Interviewer: The target is a DUF1540 domain-containing protein from Bacillota, possibly just one domain of it: MTKLNCCVESCAFNKSECCCLNNIEVGGHKAEAPTNTCCQSFEEKSEAFTNDAMEPEMHLEVACEAKNCVYNSQGMCDAEHIDIAGISASAIGETLCATFHCE

The starting design is an 81-residue minibinder: SMVKELKKVKKRLWKFYFKQNKKYQKELKYLMRLAKKGVDKKMVKMMAKEVLQQMKKEKKIHREQMMVLRKMIRKEIKKQQ

Backbone model:
């Protein structure tokens, strides 16, 4: 499992800069920079939906399409820590993995 | 080798875990859309709570399975040294 920090407070699954999902998918099959990646699990927060049963956790499993990332191991992220960015994002494309690095 | 077989089991469990949780994410997103449309908010909250509880149980099982597999792999690697 990977430690996740997520600053995307507009995401319905974000709680205390953590993610309430068990896993996420990072897109960016041909990414060359962090801005070419995204969190495909993003969902825009709505005031119409609130659930007290959501529990933020620091660790989750990360699948990643960016095969050229140094942390990508056969589609799984093996980084100890990743940051998901995109403050005030309203769509998947406005999010990114700030930890992405290619050589 | 036994290390190779253990790593295969780990990968299969990881893929299964991901597939199951993708279904839960889709269910939660669907429920959120129903709530936005003003569909019975009490029922939507109850259904979402059930999905979240199942996700929590599966995450606990997955962590325990991965911990066991990591220990078994380390032990087998030491036996081969």
């Amino acid at each position: 499992m990977t430690k996740l920090n997520c600053c995307v407070e507009s995401c319905a699954f974000n709680k205390s800069e953590c993610c309430c999902l068990n896993n996420i998918e990072v897109g960016g099959h041909k990414a060359e920079a962090p801005t070419n990646t995204c969190c495909q699990s993003f969902e825009e927060k709505s005031e119409a939906f609130t659930n007290d049963a959501m529990e933020p956790e620091m660790h989750l499993e990360v699948a990643c399409e960016a095969k050229n990332c140094v942390y990508n191991s056969q589609g799984m992220c093996d980084a100890e820590h990743i940051d998901i960015a995109g403050i005030s994002a309203s769509a998947i494309g406005e999010t990114l993995c700030a930890t992405f690095h290619c050589e | 080798s036994m290390v190779k077989e253990l790593k295969k089991v780990k990968k299969r469990l990881w893929k299964f875990y991901f597939k199951q949780n993708k279904k839960y994410q889709k269910e939660l997103k669907y429920l959120m859309r129903l709530a936005k449309k003003g569909v019975d908010k009490k029922m939507v909250k109850m259904m979402a709570k059930e999905v979240l509880q199942q996700m929590k149980k599966e995450k606990k099982i997955h962590r325990e399975q991965m911990m066991v597999l990591r220990k078994m792999i380390r032990k087998e690697i030491k036996k081969q040294q």

How does it sit?

Designer: Two helices meet the target. The first runs from W14 and F18, near the target's E61 and A63, to M32, against its F13 and F49. The second lays M55 on target L21 and N22, and pairs K59 and R63 with target E57. All structures and outcomes here are computed, with nothing measured in a lab.

Interviewer: In the first helix, Y17 rests on target N22 and E61, and K36 on target S46. Is Y17Q/K36L likely to gain or lose affinity?

Designer: Likely to lose a great deal. No reliable pose emerges, so contacts can't show whether the missing ring or the missing charge matters more.

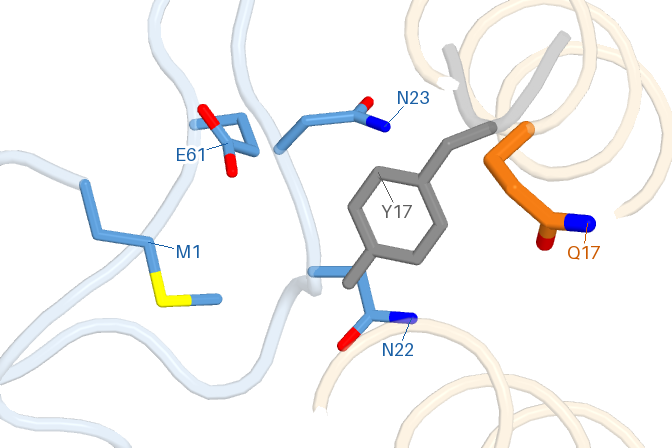
Y17Q near target N22 and E61, with the old side chain gray, the new one orange and target residues blue. Each close-up shows one of several predicted models, with close polar atoms joined by dashes; the text counts only contacts that most of the models share.

Interviewer: M32 touches target A12, F13 and F49, while R63 touches target M1 and pairs with E57. Is M32N/R63I favourable?

Designer: It looks neutral in the prediction. N32 hydrogen-bonds to target E43 and S46, and binder R33 gains a salt bridge to E43. These may offset I63 losing the bridge to target E57.

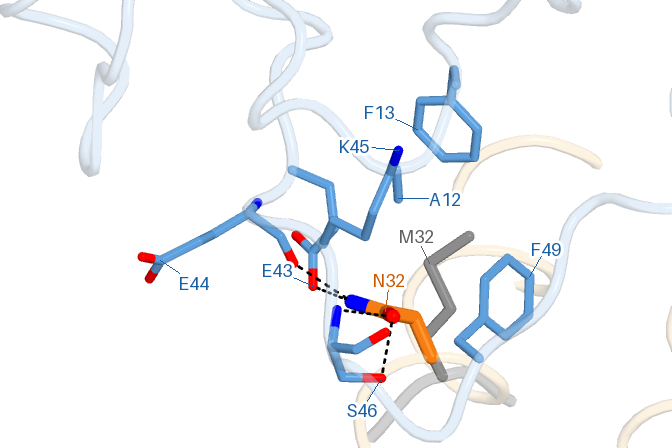
M32N among target F13, E43, S46 and F49.

Interviewer: K29 lies against target F13 and E43. With Y17Q/K29A, which also removes the ring beside target N22 and E61, how well does it bind?

Designer: Probably less well, by the prediction. Both new residues only graze the target, and the pose shifts. Lost packing at either site could explain it.

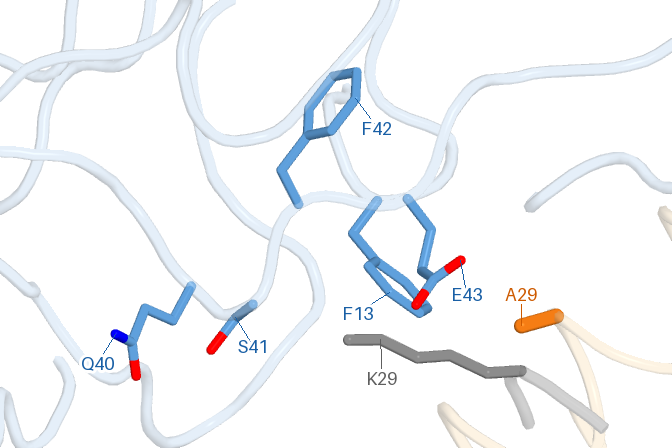
K29A beside target F13 and E43.

Interviewer: In the second helix, L52 covers target A53 and M54, and K56 pairs with target E55. Does binding go down after L52Y/K56R?

Designer: No, it is predicted to stay level. Y52 still contacts target M54, while R56 hardly reaches E55. That salt bridge seems dispensable.

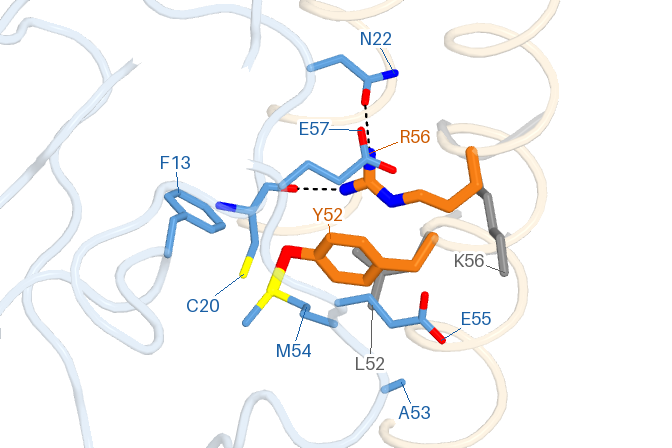
L52Y and K56R near target A53, M54 and E55.

Interviewer: N21 hydrogen-bonds to target N22, and K45 just brushes target T50. Does N21F/K45E bind less well than the working design?

Designer: Yes, far less well in the prediction, with no dependable pose. Phenylalanine can't supply the amide's hydrogen bond, and glutamate adds negative charge near an acidic target. Either might hurt.

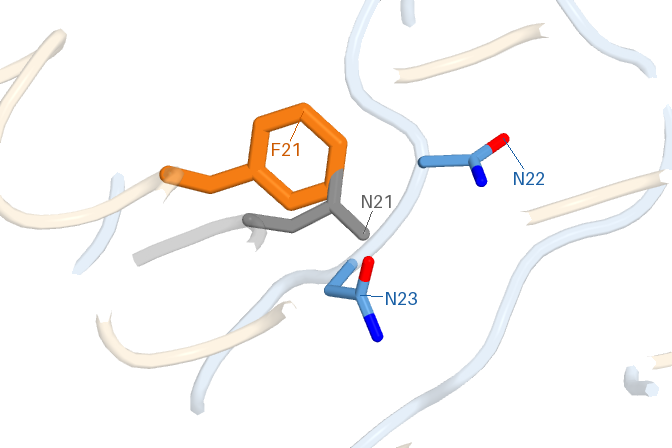
N21F beside target N22 and N23.

Interviewer: K11 hydrogen-bonds to target Q74, and Y17 still lies on target N22 and E61. Should K11R/Y17F gain or lose affinity?

Designer: It is predicted to gain, and becomes the working design. R11 rests against target Q74 and bonds to its backbone. F17 keeps the ring's contacts, suggesting the hydroxyl is unnecessary, though neither swap can claim the gain alone.

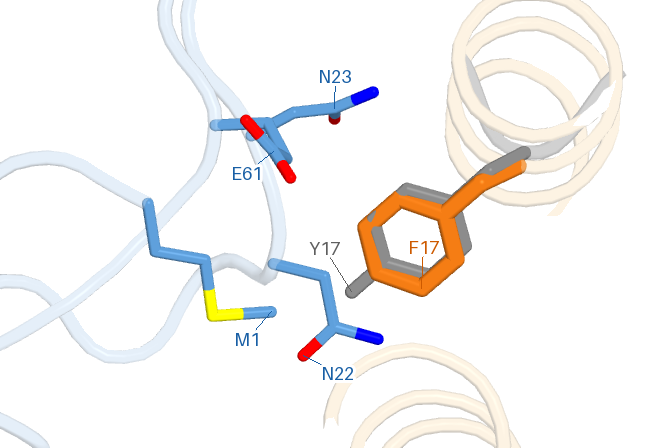
Y17F beside target N22 and E61.

Interviewer: F18 now touches target N23, E25 and A63, and M32 touches target A12, F13 and F49. Is F18M/M32I favourable?

Designer: Favourable, as modelled, so both swaps carry forward. M18 keeps target N23 and A63, I32 meets target F13, E43 and F49, and binder R33 bridges to E43. Flexible methionine may settle more easily along the strands, or branched isoleucine may suit the two aromatic rings.

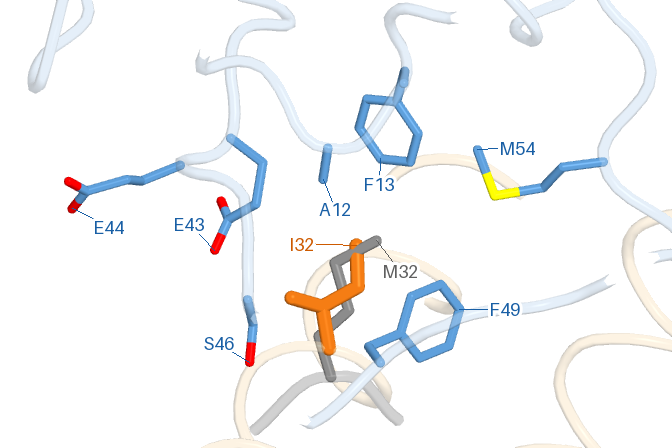
M32I among target F13, E43 and F49.

Interviewer: L28 sits on target F13. K29 touches target F13, S41 and E43 and bonds to the backbone of Q40 and S41. How does L28E/K29R bind?

Designer: Much less well, the prediction suggests, and no convincing pose remains. Burying a carboxylate against target F13 would be costly, though the bulkier arginine could contribute.

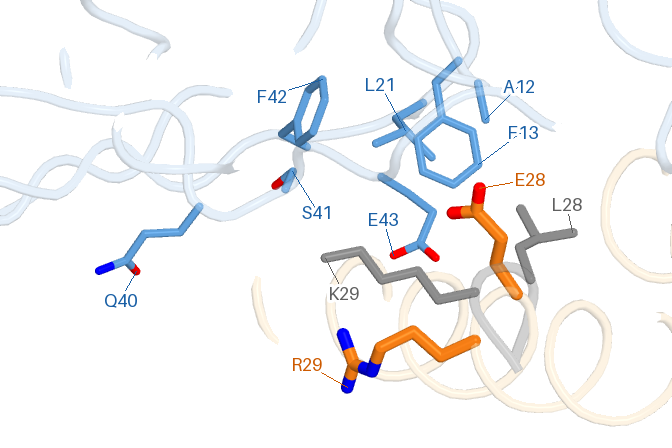
L28E and K29R laid onto the earlier design's pose, near target F13, S41 and E43.

Interviewer: F17 lies on target N22 and E61, and A48, in the second helix, on target F49. Does F17A/A48W bring binding down?

Designer: Yes, predicted binding falls sharply. W48 reaches target F13, F49 and N51, but A17 only skims target N23, and binder K36 loses its bridge to E43. The new ring may crowd its site, or fail to compensate for the one removed.

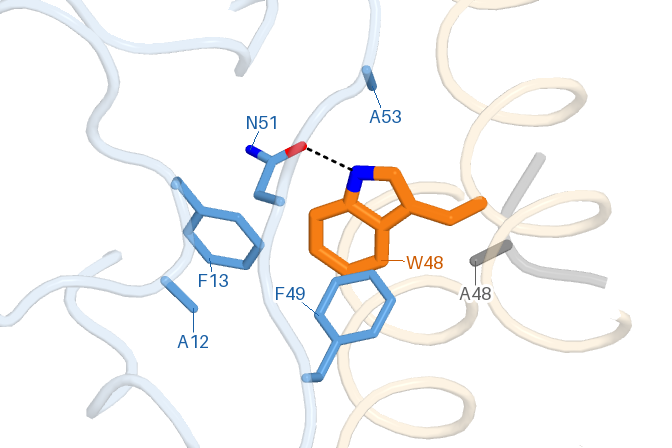
A48W near target F13, F49 and N51.

Interviewer: H62 hydrogen-bonds to target E61, and A48 still touches target F49. Does A48M/H62Y bind less well than the working design?

Designer: No, it is expected to bind about as well, and isn't kept. Y62 holds the bond and adds target M1. M48 stays on target F49, but binder V44 loses that contact, so gains and losses may cancel.

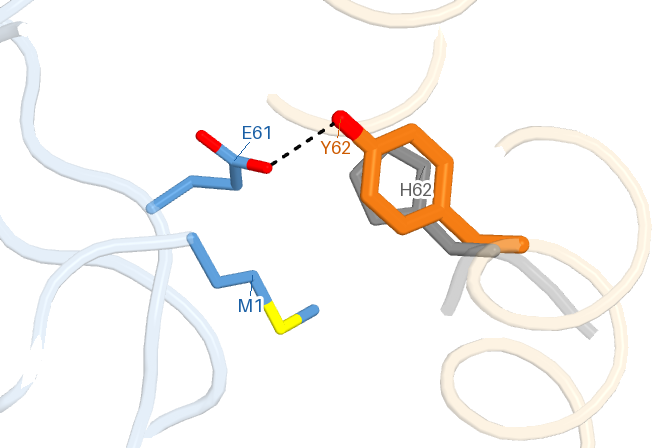
H62Y beside target M1 and E61.

Interviewer: Q25, in the first helix, touches target L21 and bonds to N23 and S41. Pair its swap with the one facing target E61: does Q25N/H62Y gain or lose affinity?

Designer: A gain is predicted, and this becomes the working design. N25 gives up target S41 but keeps L21 and N23, while Y62 again adds target M1. Binder M18 gains a backbone bond to target N23. The shorter amide may seat the helix better, although the tyrosine may also contribute.

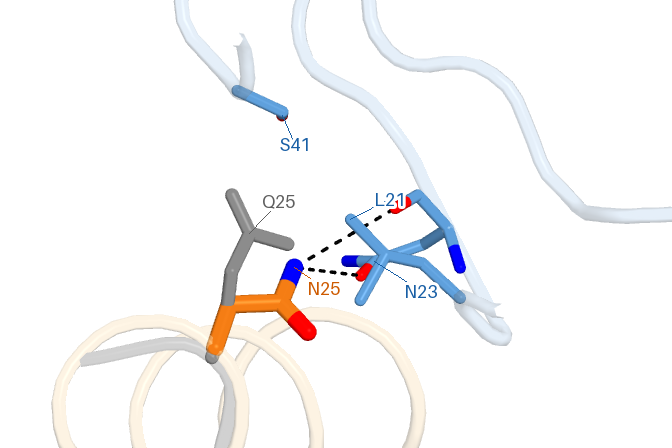
Q25N near target L21, N23 and S41.

Interviewer: K29 touches target F13, S41 and E43 and bonds to the nearby backbone. K36 pairs with E43 and also contacts target E44 and S46. Is K29E/K36F favourable?

Designer: Unfavourable in the prediction. E29 puts a negative charge beside target E43, and F36 keeps only S46. Repulsion and the lost salt bridge both plausibly count.

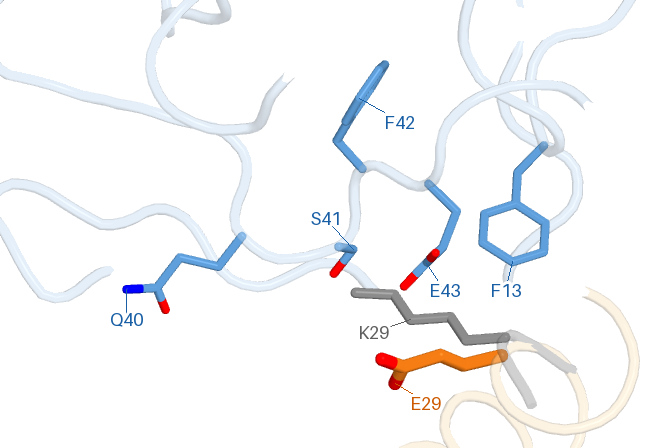
K29E near target F13, S41 and E43.

Interviewer: Take that same K29 with K41, which just grazes target A48 from the second helix. How does K29H/K41Y bind?

Designer: About as well as before, computationally. H29 keeps target F13 and S41 and hydrogen-bonds to E43, while Y41 rests on target A48. Position 29 may need packing and a hydrogen-bond donor more than a full charge.

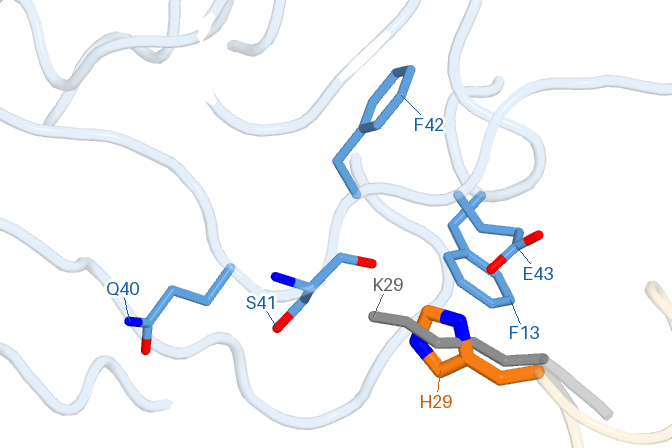
K29H near target F13, S41 and E43.

Interviewer: I32 meets target F13, E43 and F49. K59 touches target M1 and N22, pairs with E57 and bonds to the H59 backbone. Does I32A/K59L lower binding?

Designer: Yes, modelled binding drops. A32 reaches only target F49. L59 touches target N22 and E57 but has no amino group for either polar link. Both losses could matter.

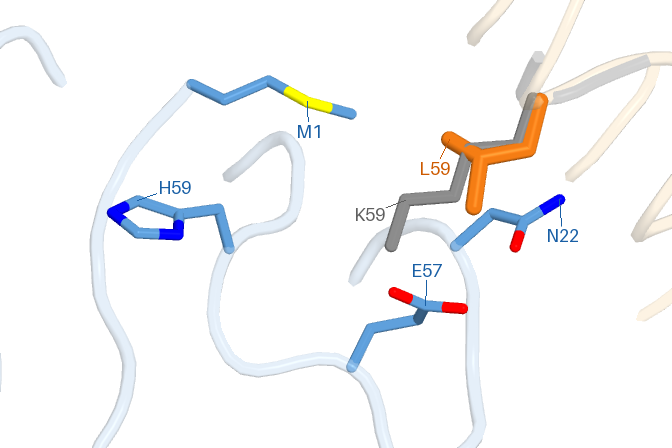
K59L among target M1, N22, E57 and H59.

Interviewer: M18 lies on target N23, E61 and A63, and N25 touches target L21 and bonds to N23. Does restoring the originals, M18F/N25Q, bind less well?

Designer: Yes, less well, as predicted here. F18 trades target E61 for I24 and E25, and Q25 regains target S41. The contacts don't explain the drop, but it agrees with the earlier gains involving these positions.

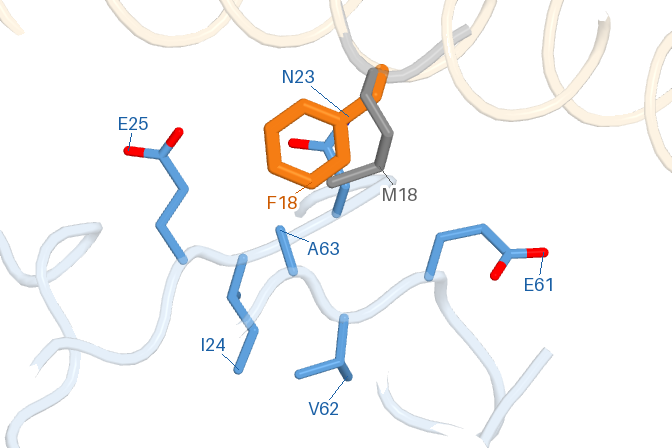
M18F near target N23, I24, E25 and A63.

Interviewer: W14 bonds to target E61 and covers A63 and M76. F17 touches target M1, N22 and E61. Is W14F/F17Y likely to gain or lose affinity?

Designer: Likely to lose. F14 lacks the indole NH that bonds to target E61 and no longer reaches A63, while Y17 loses target M1. The tryptophan's size and donor may both help, though neither swap is isolated.

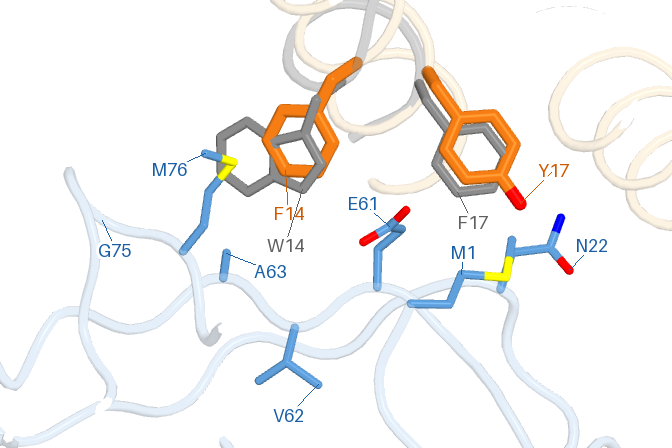
W14F and F17Y near target N22, E61, A63 and M76.

Interviewer: M55 rests on target L21 and N22, with a backbone bond to N22. Combined with another swap of that tryptophan, is W14Y/M55F favourable?

Designer: Strongly unfavourable in the prediction, with no trustworthy pose. Tyrosine may not reproduce the indole's fit, or a rigid ring may crowd the methionine's site.

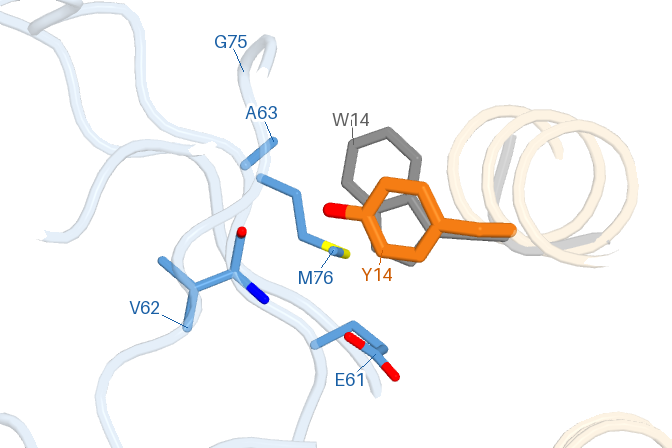
W14Y laid onto the earlier design's pose, near target E61, A63 and M76.

Interviewer: R33 pairs with target E43, and M55 still spans target L21 and N22. How does R33Q/M55L bind?

Designer: Less well, the prediction says. Q33 offers target E43 only a hydrogen bond, and L55 keeps target N22 but loses L21. The arginine's charge or the methionine's reach may be missed.

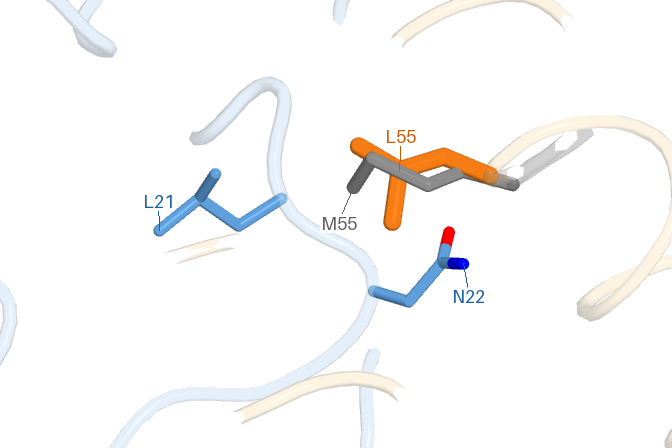
M55L beside target L21 and N22.

Interviewer: K45 brushes target T50, and K59 contacts target M1, N22, E57 and H59. Does binding go down after K45T/K59S?

Designer: Yes, it is expected to fall. T45 makes no lasting contact, and S59 keeps only target N22. Both mutants replacing K59 lose the bridge to target E57 and fare worse, which suggests that lysine matters.

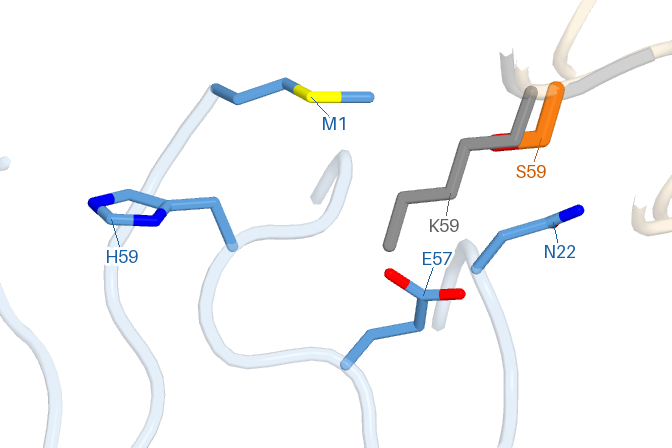
K59S among target M1, N22, E57 and H59.

Interviewer: Which design comes out best?

Designer: The one carrying K11R/Y17F/F18M/Q25N/M32I/H62Y. It is predicted to bind far better than the start, with a confidently modelled interface. Its sequence is: SMVKELKKVKRRLWKFFMKQNKKYNKELKYLIRLAKKGVDKKMVKMMAKEVLQQMKKEKKIYREQMMVLRKMIRKEIKKQQ

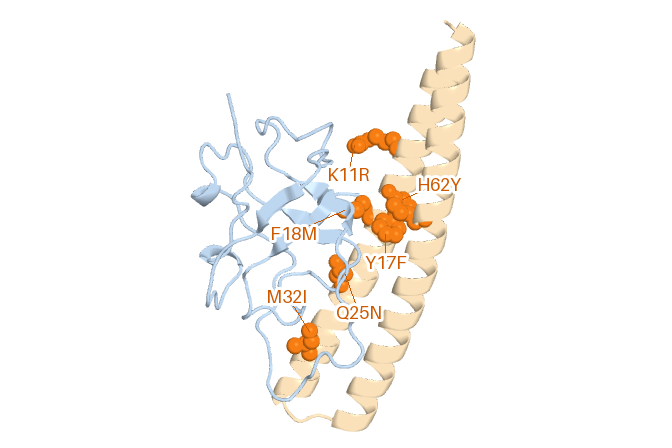
The final complex, with the target pale blue, the binder pale orange and side chains that differ from the start as orange spheres.

Interviewer: What does this target want from a binder?

Designer: Since the swaps come in pairs, single preferences are inferences. Around target N22, E61 and A63, the predictions favour W14, a ring at binder position 17 and flexible M18, flanked by R11 and Y62. They favour small amides at binder positions 21 and 25 to bond with target N22 and N23, and M55 against target L21.

Target F13 and F49 appear best served by hydrophobic L28 and I32, although a hydrogen-bonding asparagine at 32 is tolerated. The acidic sites favour positive partners: K29, R33 and K36 around target E43, and K59 at target E57. Binder positions 52, 56 and 63 look more forgiving.

The predictions argue against acidic residues facing target F13 or E43, against shrinking binder positions 14, 17 or 59 and, more tentatively, against large rings at 21, 48 or 55.